Sequence variants of a minibinder against a bacterial thioredoxin-like fold protein

The target was a bacterial thioredoxin-like fold domain-containing protein, and the sequence used may represent one domain of it. The binding site comprised a short helical stretch and nearby loops, where nonpolar side chains lay among acidic ones.

Target sequence: MLTIKILGPGCPNCRQLEQLTLKAVDELGVEAEVSKLTDPLQCVEHEVMATPGLVIDDKTVCSGRVPSLSELKDLINAAFVAR

Starting sequence of the 94-residue minibinder: SDQLARVRRIFQRIQQGDDAEAHRLAYRLVKENGLSREEAIELIKEFIRRYMRENGVAEGDESEPARRFLARLLPIMQKLMIAFIDAVEAVRNQ

Predicted starting complex, target first:
């Protein structure tokens, strides 16, 4: 089961990233836990230099932008295969 | 500790818009103490935790005033991280 964390203060881009990530997970049919984290210490821990931050299995895969649904599927699938 | 006081000075320079001096001070701190990347991250976390406490914001506080405080803190914290990560890389490449 993948662990997916969306890091940020809950801005519109953070919410958009969450919605697209949930859609990508659903369309891929992968088993994943998606959570939103607003704790700034988590941003420091994962070296997220700009929000929103996307962290999959403790690896920061994107920050400071909202990837397209297609790109999100590629990122999630790559993390799943790398397991 | 002395390291935390130096991080506070770096933080204050970022607050004042003096990013260049913040980077120079971060470089000196990293070089003088031989900080690894991991050690720099932990030092930043310790400083941020203390700064939040000083401003009445507990870890996990989800109140609206706490969220507003944290939203203001975030861009400054990001510049602090950049300064330290750049410093660690610069020292490693000497």
């Amino acid at each position: 089961m993948l662990t997916i964390k969306i890091l940020g203060p809950g801005c519109p881009n953070c919410r958009q990233l969450e919605q697209l990530t949930l859609k990508a997970v659903d369309e891929l049919g992968v088993e994943a836990e998606v959570s939103k984290l607003t704790d700034p210490l988590q941003c420091v821990e994962h070296e997220v230099m700009a929000t929103p931050g996307l962290v999959i299995d403790d690896k920061t895969v994107c920050s400071g932008r909202v990837p397209s649904l297609s790109e999100l599927k590629d990122l999630i699938n790559a993390a799943f295969v790398a397991r | 500790s002395d390291q935390l006081a130096r991080v506070r000075r770096i933080f204050q320079r970022i607050q004042q818009g003096d990013d260049a001096e913040a980077h120079r001070l971060a470089y000196r701190l990293v070089k003088e103490n031989g900080l690894s990347r991991e050690e720099a991250i932990e030092l930043i976390k310790e400083f941020i935790r203390r700064y939040m406490r000083e401003n009445g914001v507990a870890e996990g506080d989800e109140s609206e005033p706490a969220r507003r405080f944290l939203a203001r803190l975030l861009p400054i914290m990001q510049k602090l991280m950049i300064a330290f990560i750049d410093a660690v890389e610069a020292v490693r490449n000497q």

All structures and binding outcomes described here were predicted by computation, and none was measured in an assay.

In the starting model, binder helix 3 lay against target L41 and V44, and its R37 and K45 formed salt bridges with target E47 and E45, respectively. Helix 4 covered target P9, P40, V44, E47 and M49, while the loop between these helices reached target L41. Each candidate was made by editing the parent sequence, meaning the best binder design up to that point, and was compared with it.

1. With M77Q in helix 4, the modelled interface improved. Methionine had rested against target P40 and V44. Glutamine kept both contacts and added a hydrogen bond to the P40 backbone, and binder M52 also came to meet P40. The benefit probably arose from an amide that could pair with the backbone while filling similar space. This candidate became the parent sequence.

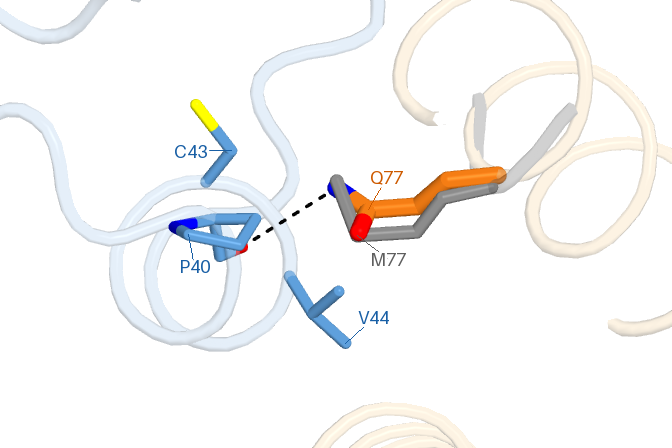
M77Q beside target P40, C43 and V44, with the old side chain in gray, the new one in orange and target residues in blue. The close-ups each come from a single predicted structure, whose polar contacts are dashed; the description keeps to bonds found in a majority of the models.

2. K45T in helix 3 was predicted to be very harmful. Lysine had lain along target V44 and E45 and formed a salt bridge with E45, which short, uncharged threonine could not supply. That loss was a plausible cause, although the edited binder could not be placed reliably on the target. The edit was dropped.

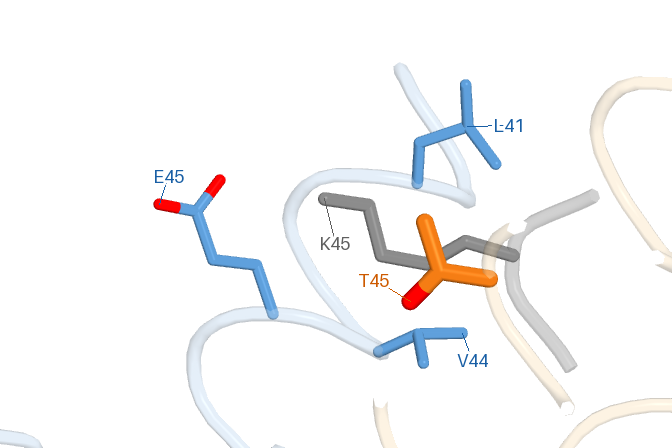
K45T with target L41, V44 and E45.

3. E59I in the loop and A71M in helix 4 together made the modelled interaction much stronger. Glutamate had touched target L41 while holding a negative charge near target D39; isoleucine contacted both without that repulsion. Methionine reached target P9, whereas alanine had lacked a stable contact, and binder Q78 gained a hydrogen bond to the target M49 backbone. The contributions were not separated, and both edits were carried forward.

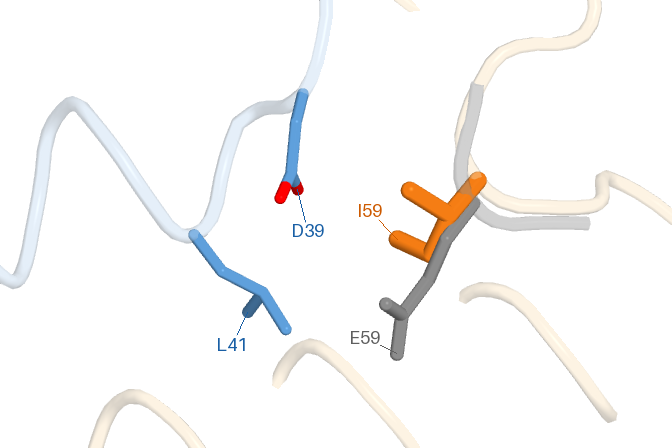
E59I with target D39 and L41.

4. E39D in helix 3 was predicted to be harmless but brought no gain. Neither acidic side chain engaged the target steadily, which probably explained why length mattered little here. The parent sequence was retained.

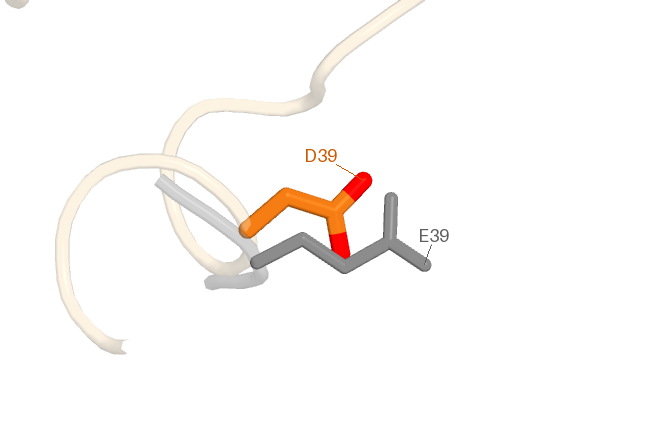
E39D, with no target residue near enough to be drawn.

5. For M52S in helix 3 with E62M in the loop, the predicted effect was strongly negative. Serine gave up methionine's contact with target P40, while residue 62 only grazed target T38 in either form. Binder I48 gained contact with P40, but binder K45 lost its packing against target E45. Reduced nonpolar bulk at position 52 was a possible cause, though not an isolated one. Neither edit was kept.

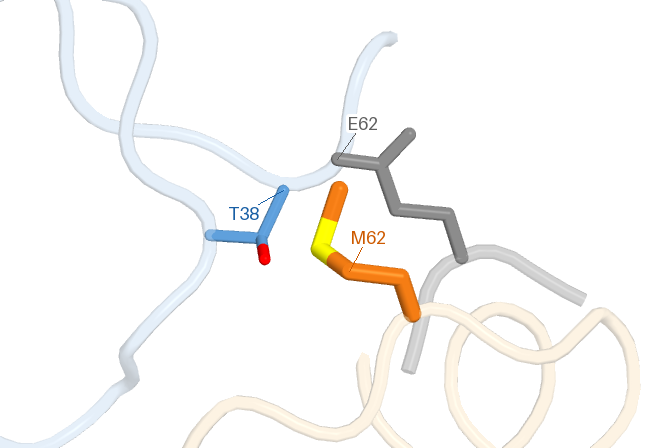
E62M with target T38.

6. On reverting to methionine with Q77M, the modelled interface deteriorated. Methionine touched target P40 and V44 but could not form glutamine's hydrogen bond to the P40 backbone, and binder L73 lost contact with P40. This supported the interpretation of candidate 1, and Q77 stayed.

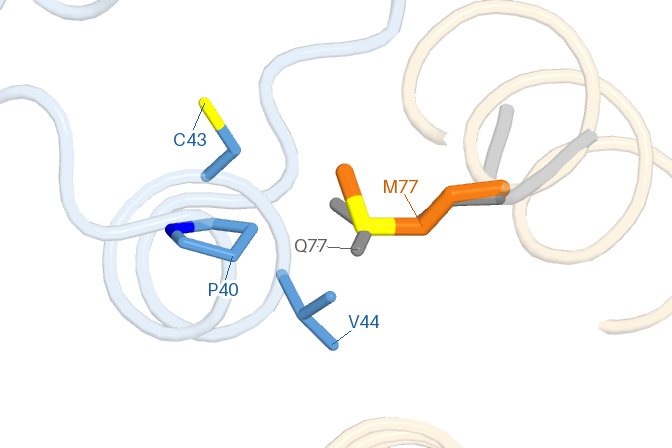
Q77M with target P40, C43 and V44.

7. The candidate carrying I59E in the loop and Q78L in helix 4 was expected to be a much weaker binder. Glutamate again put like charge near target D39. Leucine still touched target M49 but lost glutamine's hydrogen bond to its backbone and the contact with target A50. Either edit could have been responsible. New contacts from binder I48 to target P40 and binder L74 to target T51 did not compensate, and the pair was discarded.

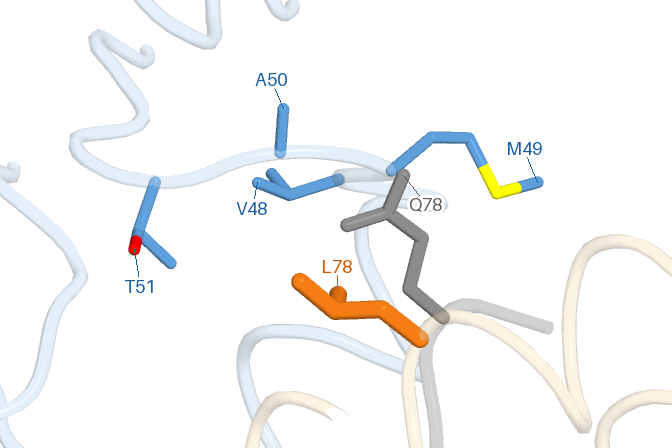
Q78L with target V48, M49, A50 and T51.

8. Combining I41K in helix 3 with Q77G in helix 4 weakened the modelled interaction. Lysine kept isoleucine's contacts with target V44 and E47, adding a salt bridge to E47 and a hydrogen bond to the target E45 backbone. Glycine, however, lost both the hydrogen bond to target P40 and the contact with V44. Several neighbouring contacts also lapsed, and binder E38 came near the like-charged E47. These costs may have outweighed lysine's gains. The parent sequence stood.

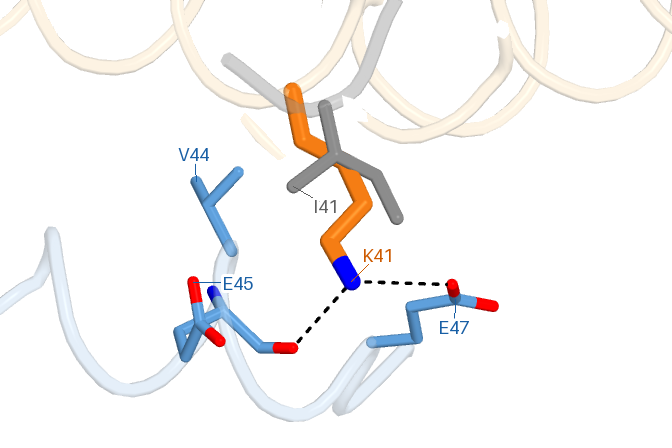
I41K with target V44, E45 and E47.

9. L73M and Q77M, both in helix 4, were jointly predicted to be harmful. Residue 73 met target P40 either way, but the hydrogen bond from residue 77 to P40 disappeared, as did that from binder Q78 to target M49. Since Q77M was unfavorable alone, L73M apparently failed to rescue it. Both were set aside.

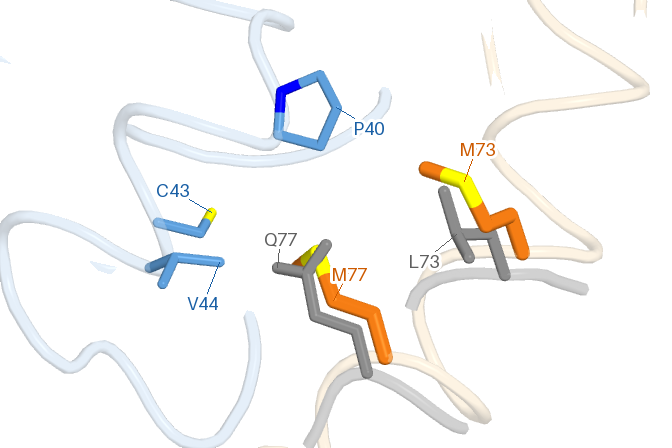
Q77M and L73M with target P40, C43 and V44.

10. E42D in helix 3 with L70F in helix 4 had a roughly neutral predicted effect. Aspartate, like glutamate, left a negative charge near target E45. Leucine had touched target P40, and phenylalanine also reached target G8, P9, T38 and D39, while binder I59 lost contact with D39. The wider footprint brought no evident net benefit, and the edits were not adopted.

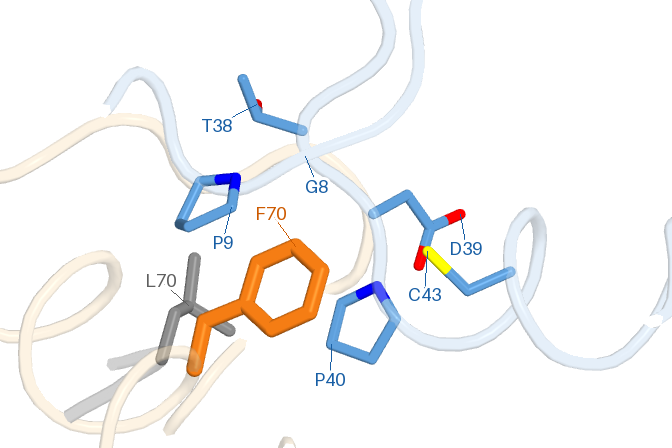
L70F with target G8, P9, T38, D39, P40 and C43.

11. After I44F in helix 3 and I59L in the loop, the modelled interface deteriorated sharply. Binder residue 44 still met target V44, but binder I41 lost its contacts with target V44 and E47, suggesting that the larger ring disturbed how the helix sat. Leucine at 59 retained target D39 but lost target L41. Either change could have contributed, and neither was kept.

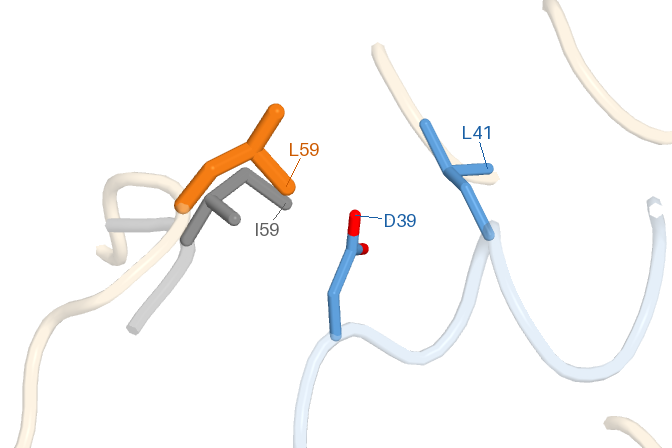
I59L with target D39 and L41.

12. For Q78G and I85F in helix 4, the predicted effect was strongly positive. Glycine only brushed target M49, giving up the backbone hydrogen bond and the contact with target A50. Phenylalanine kept isoleucine's contact with M49 and added target E47, while binder M81 gained target V48 and binder I82 gained M49. Removing the side chain at 78 may have let the helix settle closer, although neither edit was tested alone. Both entered the parent sequence.

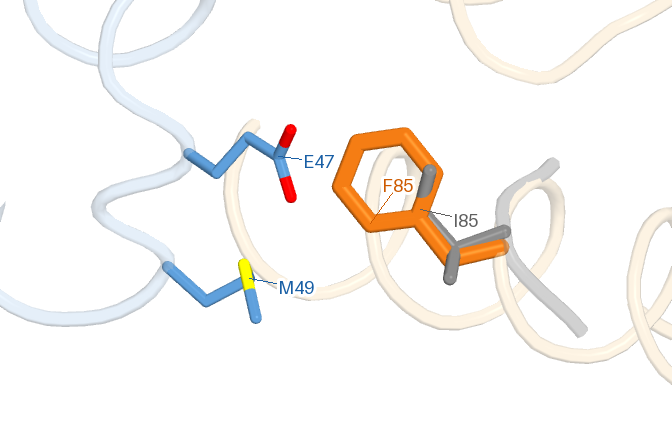
I85F with target E47 and M49.

13. R37Y in helix 3 and G78L in helix 4 made the modelled interaction much weaker. Tyrosine lost arginine's salt bridge to target E47 and found no stable contact. Leucine reached target M49 and A50, but the recently gained contacts of binder M81 and I82 vanished. Lost charge pairing, crowding at 78 or both could have explained the result. The candidate was rejected.

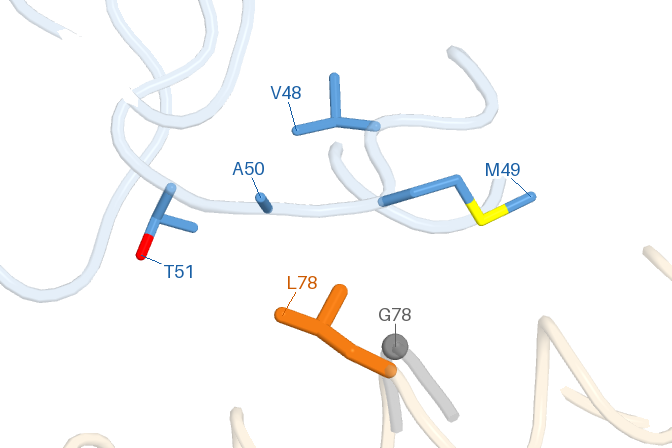
G78L with target V48, M49, A50 and T51.

14. With M71H and L74M in helix 4, predicted binding stayed about the same. Histidine only skimmed target P9 and C11, where methionine had rested on P9. At 74, methionine added target G8, C43 and T51 to leucine's contacts with P9 and P40, while binder I48 and M81 lost some packing. Gains and losses may have cancelled, and the parent sequence remained.

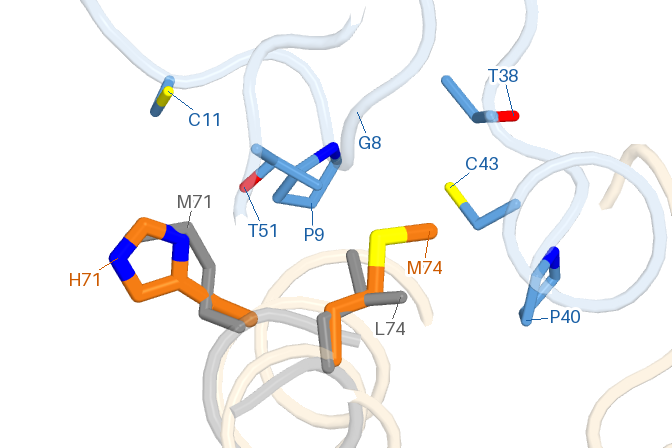
L74M and M71H with target G8, P9, C11, P40, C43 and T51.

15. R49V in helix 3 was predicted to be neutral. Both side chains touched target L41, suggesting that this contact needed neither arginine's charge nor its length. The edit was not carried forward.

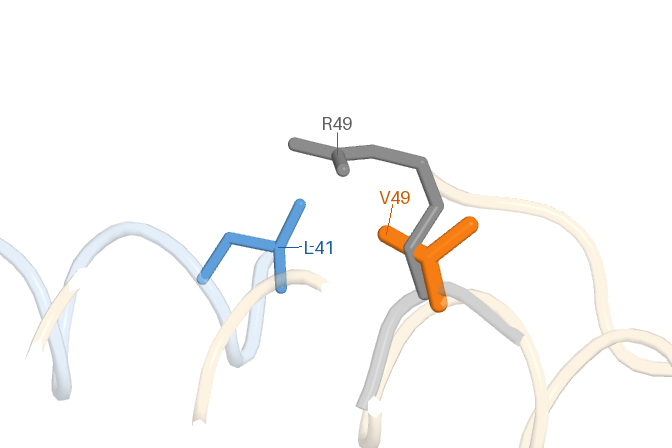
R49V with target L41.

16. The candidate with L73V in helix 4 was expected to bind about as well as the parent sequence. The shorter valine lost steady contact with target P40, which several other binder residues also covered, so this contact appeared dispensable. L73 was retained.

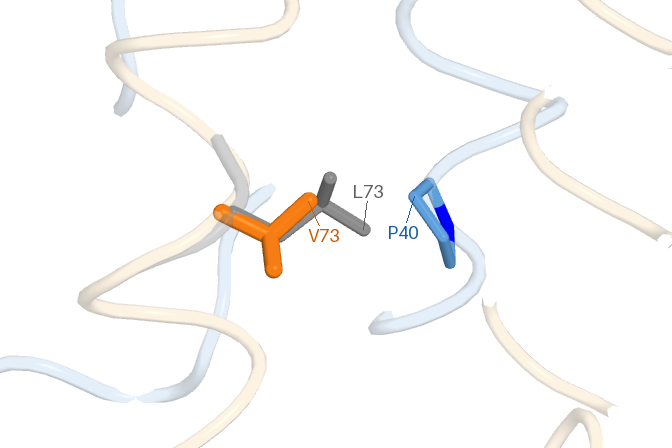
L73V with target P40.

17. I44R in helix 3 with L73I in helix 4 had a strongly negative predicted effect. Arginine still touched target V44, but residue 73 lost target P40 and binder F85 lost target E47. Because candidate 16 had tolerated losing that P40 contact, a long, charged side chain in the nonpolar space at 44 was the likelier, though unproven, cause. Both edits were dropped.

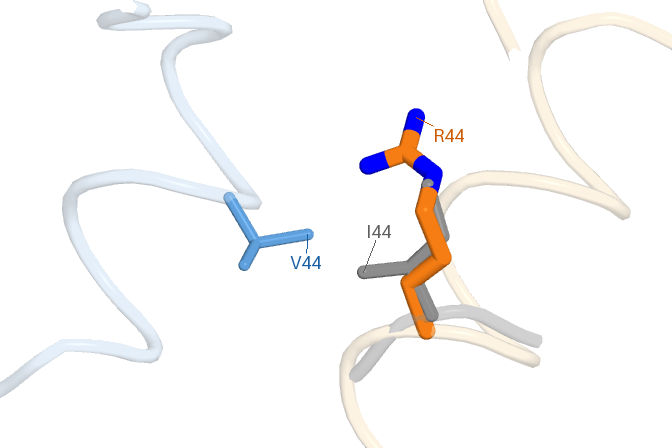
I44R with target V44.

18. R67N and F85N in helix 4 left the strength of the modelled interaction essentially unchanged. Arginine had only grazed target P9, whereas asparagine at 67 contacted target G10 and hydrogen-bonded to its backbone. Asparagine at 85 kept only marginal contact with target E47 and M49, against which phenylalanine had packed. One change may have offset the other, and neither was adopted.

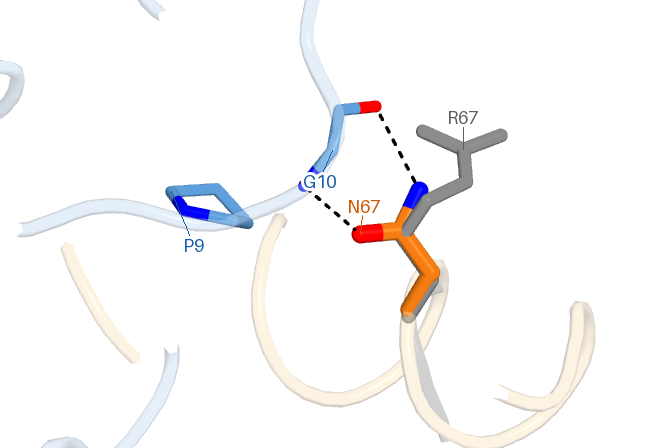
R67N with target P9 and G10.

The best design overall was candidate 12, which carried E59I, A71M, M77Q, Q78G and I85F. Its interface was modelled with confidence, and it was expected to be a much stronger binder than the starting design.

Final sequence: SDQLARVRRIFQRIQQGDDAEAHRLAYRLVKENGLSREEAIELIKEFIRRYMRENGVAIGDESEPARRFLMRLLPIQGKLMIAFFDAVEAVRNQ

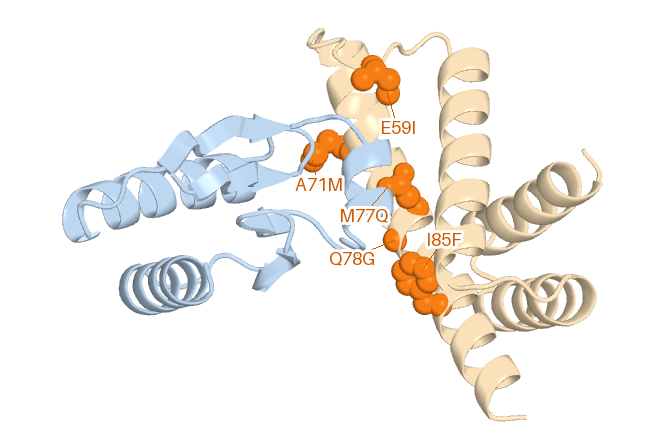
The whole final complex, with the target in pale blue, the binder in pale orange and side chains that differ from the start as orange spheres.

Overall, the predictions favored a binder that covered target P40, L41, V44 and M49 with nonpolar side chains and met the adjoining acids with positive charge. On binder helix 3, this meant I41, I44, I48 and M52 for packing, with K45 and R37 paired to target E45 and E47. On helix 4, L70, L74, M81 and I82 continued the nonpolar surface, and Q77 supplied an amide for the target P40 backbone. K45 and Q77 had the clearest support, having been tested singly. Paired edits pointed, less certainly, to isoleucine at binder position 59, methionine at 71, glycine at 78 and phenylalanine at 85, although 71 and 85 accepted polar replacements alongside other changes. Binder positions 39, 49 and 73 tolerated the single edits tried.

The predictions argued against removing the charge at binder position 45 or the hydrogen bond at 77. On paired evidence, they also disfavored a large or charged residue at 44, a small polar one at 52, an acid at 59, leucine at 78 and loss of the positive charge at 37. Extra contacts did not by themselves improve predicted binding, particularly when neighbouring contacts were lost in exchange.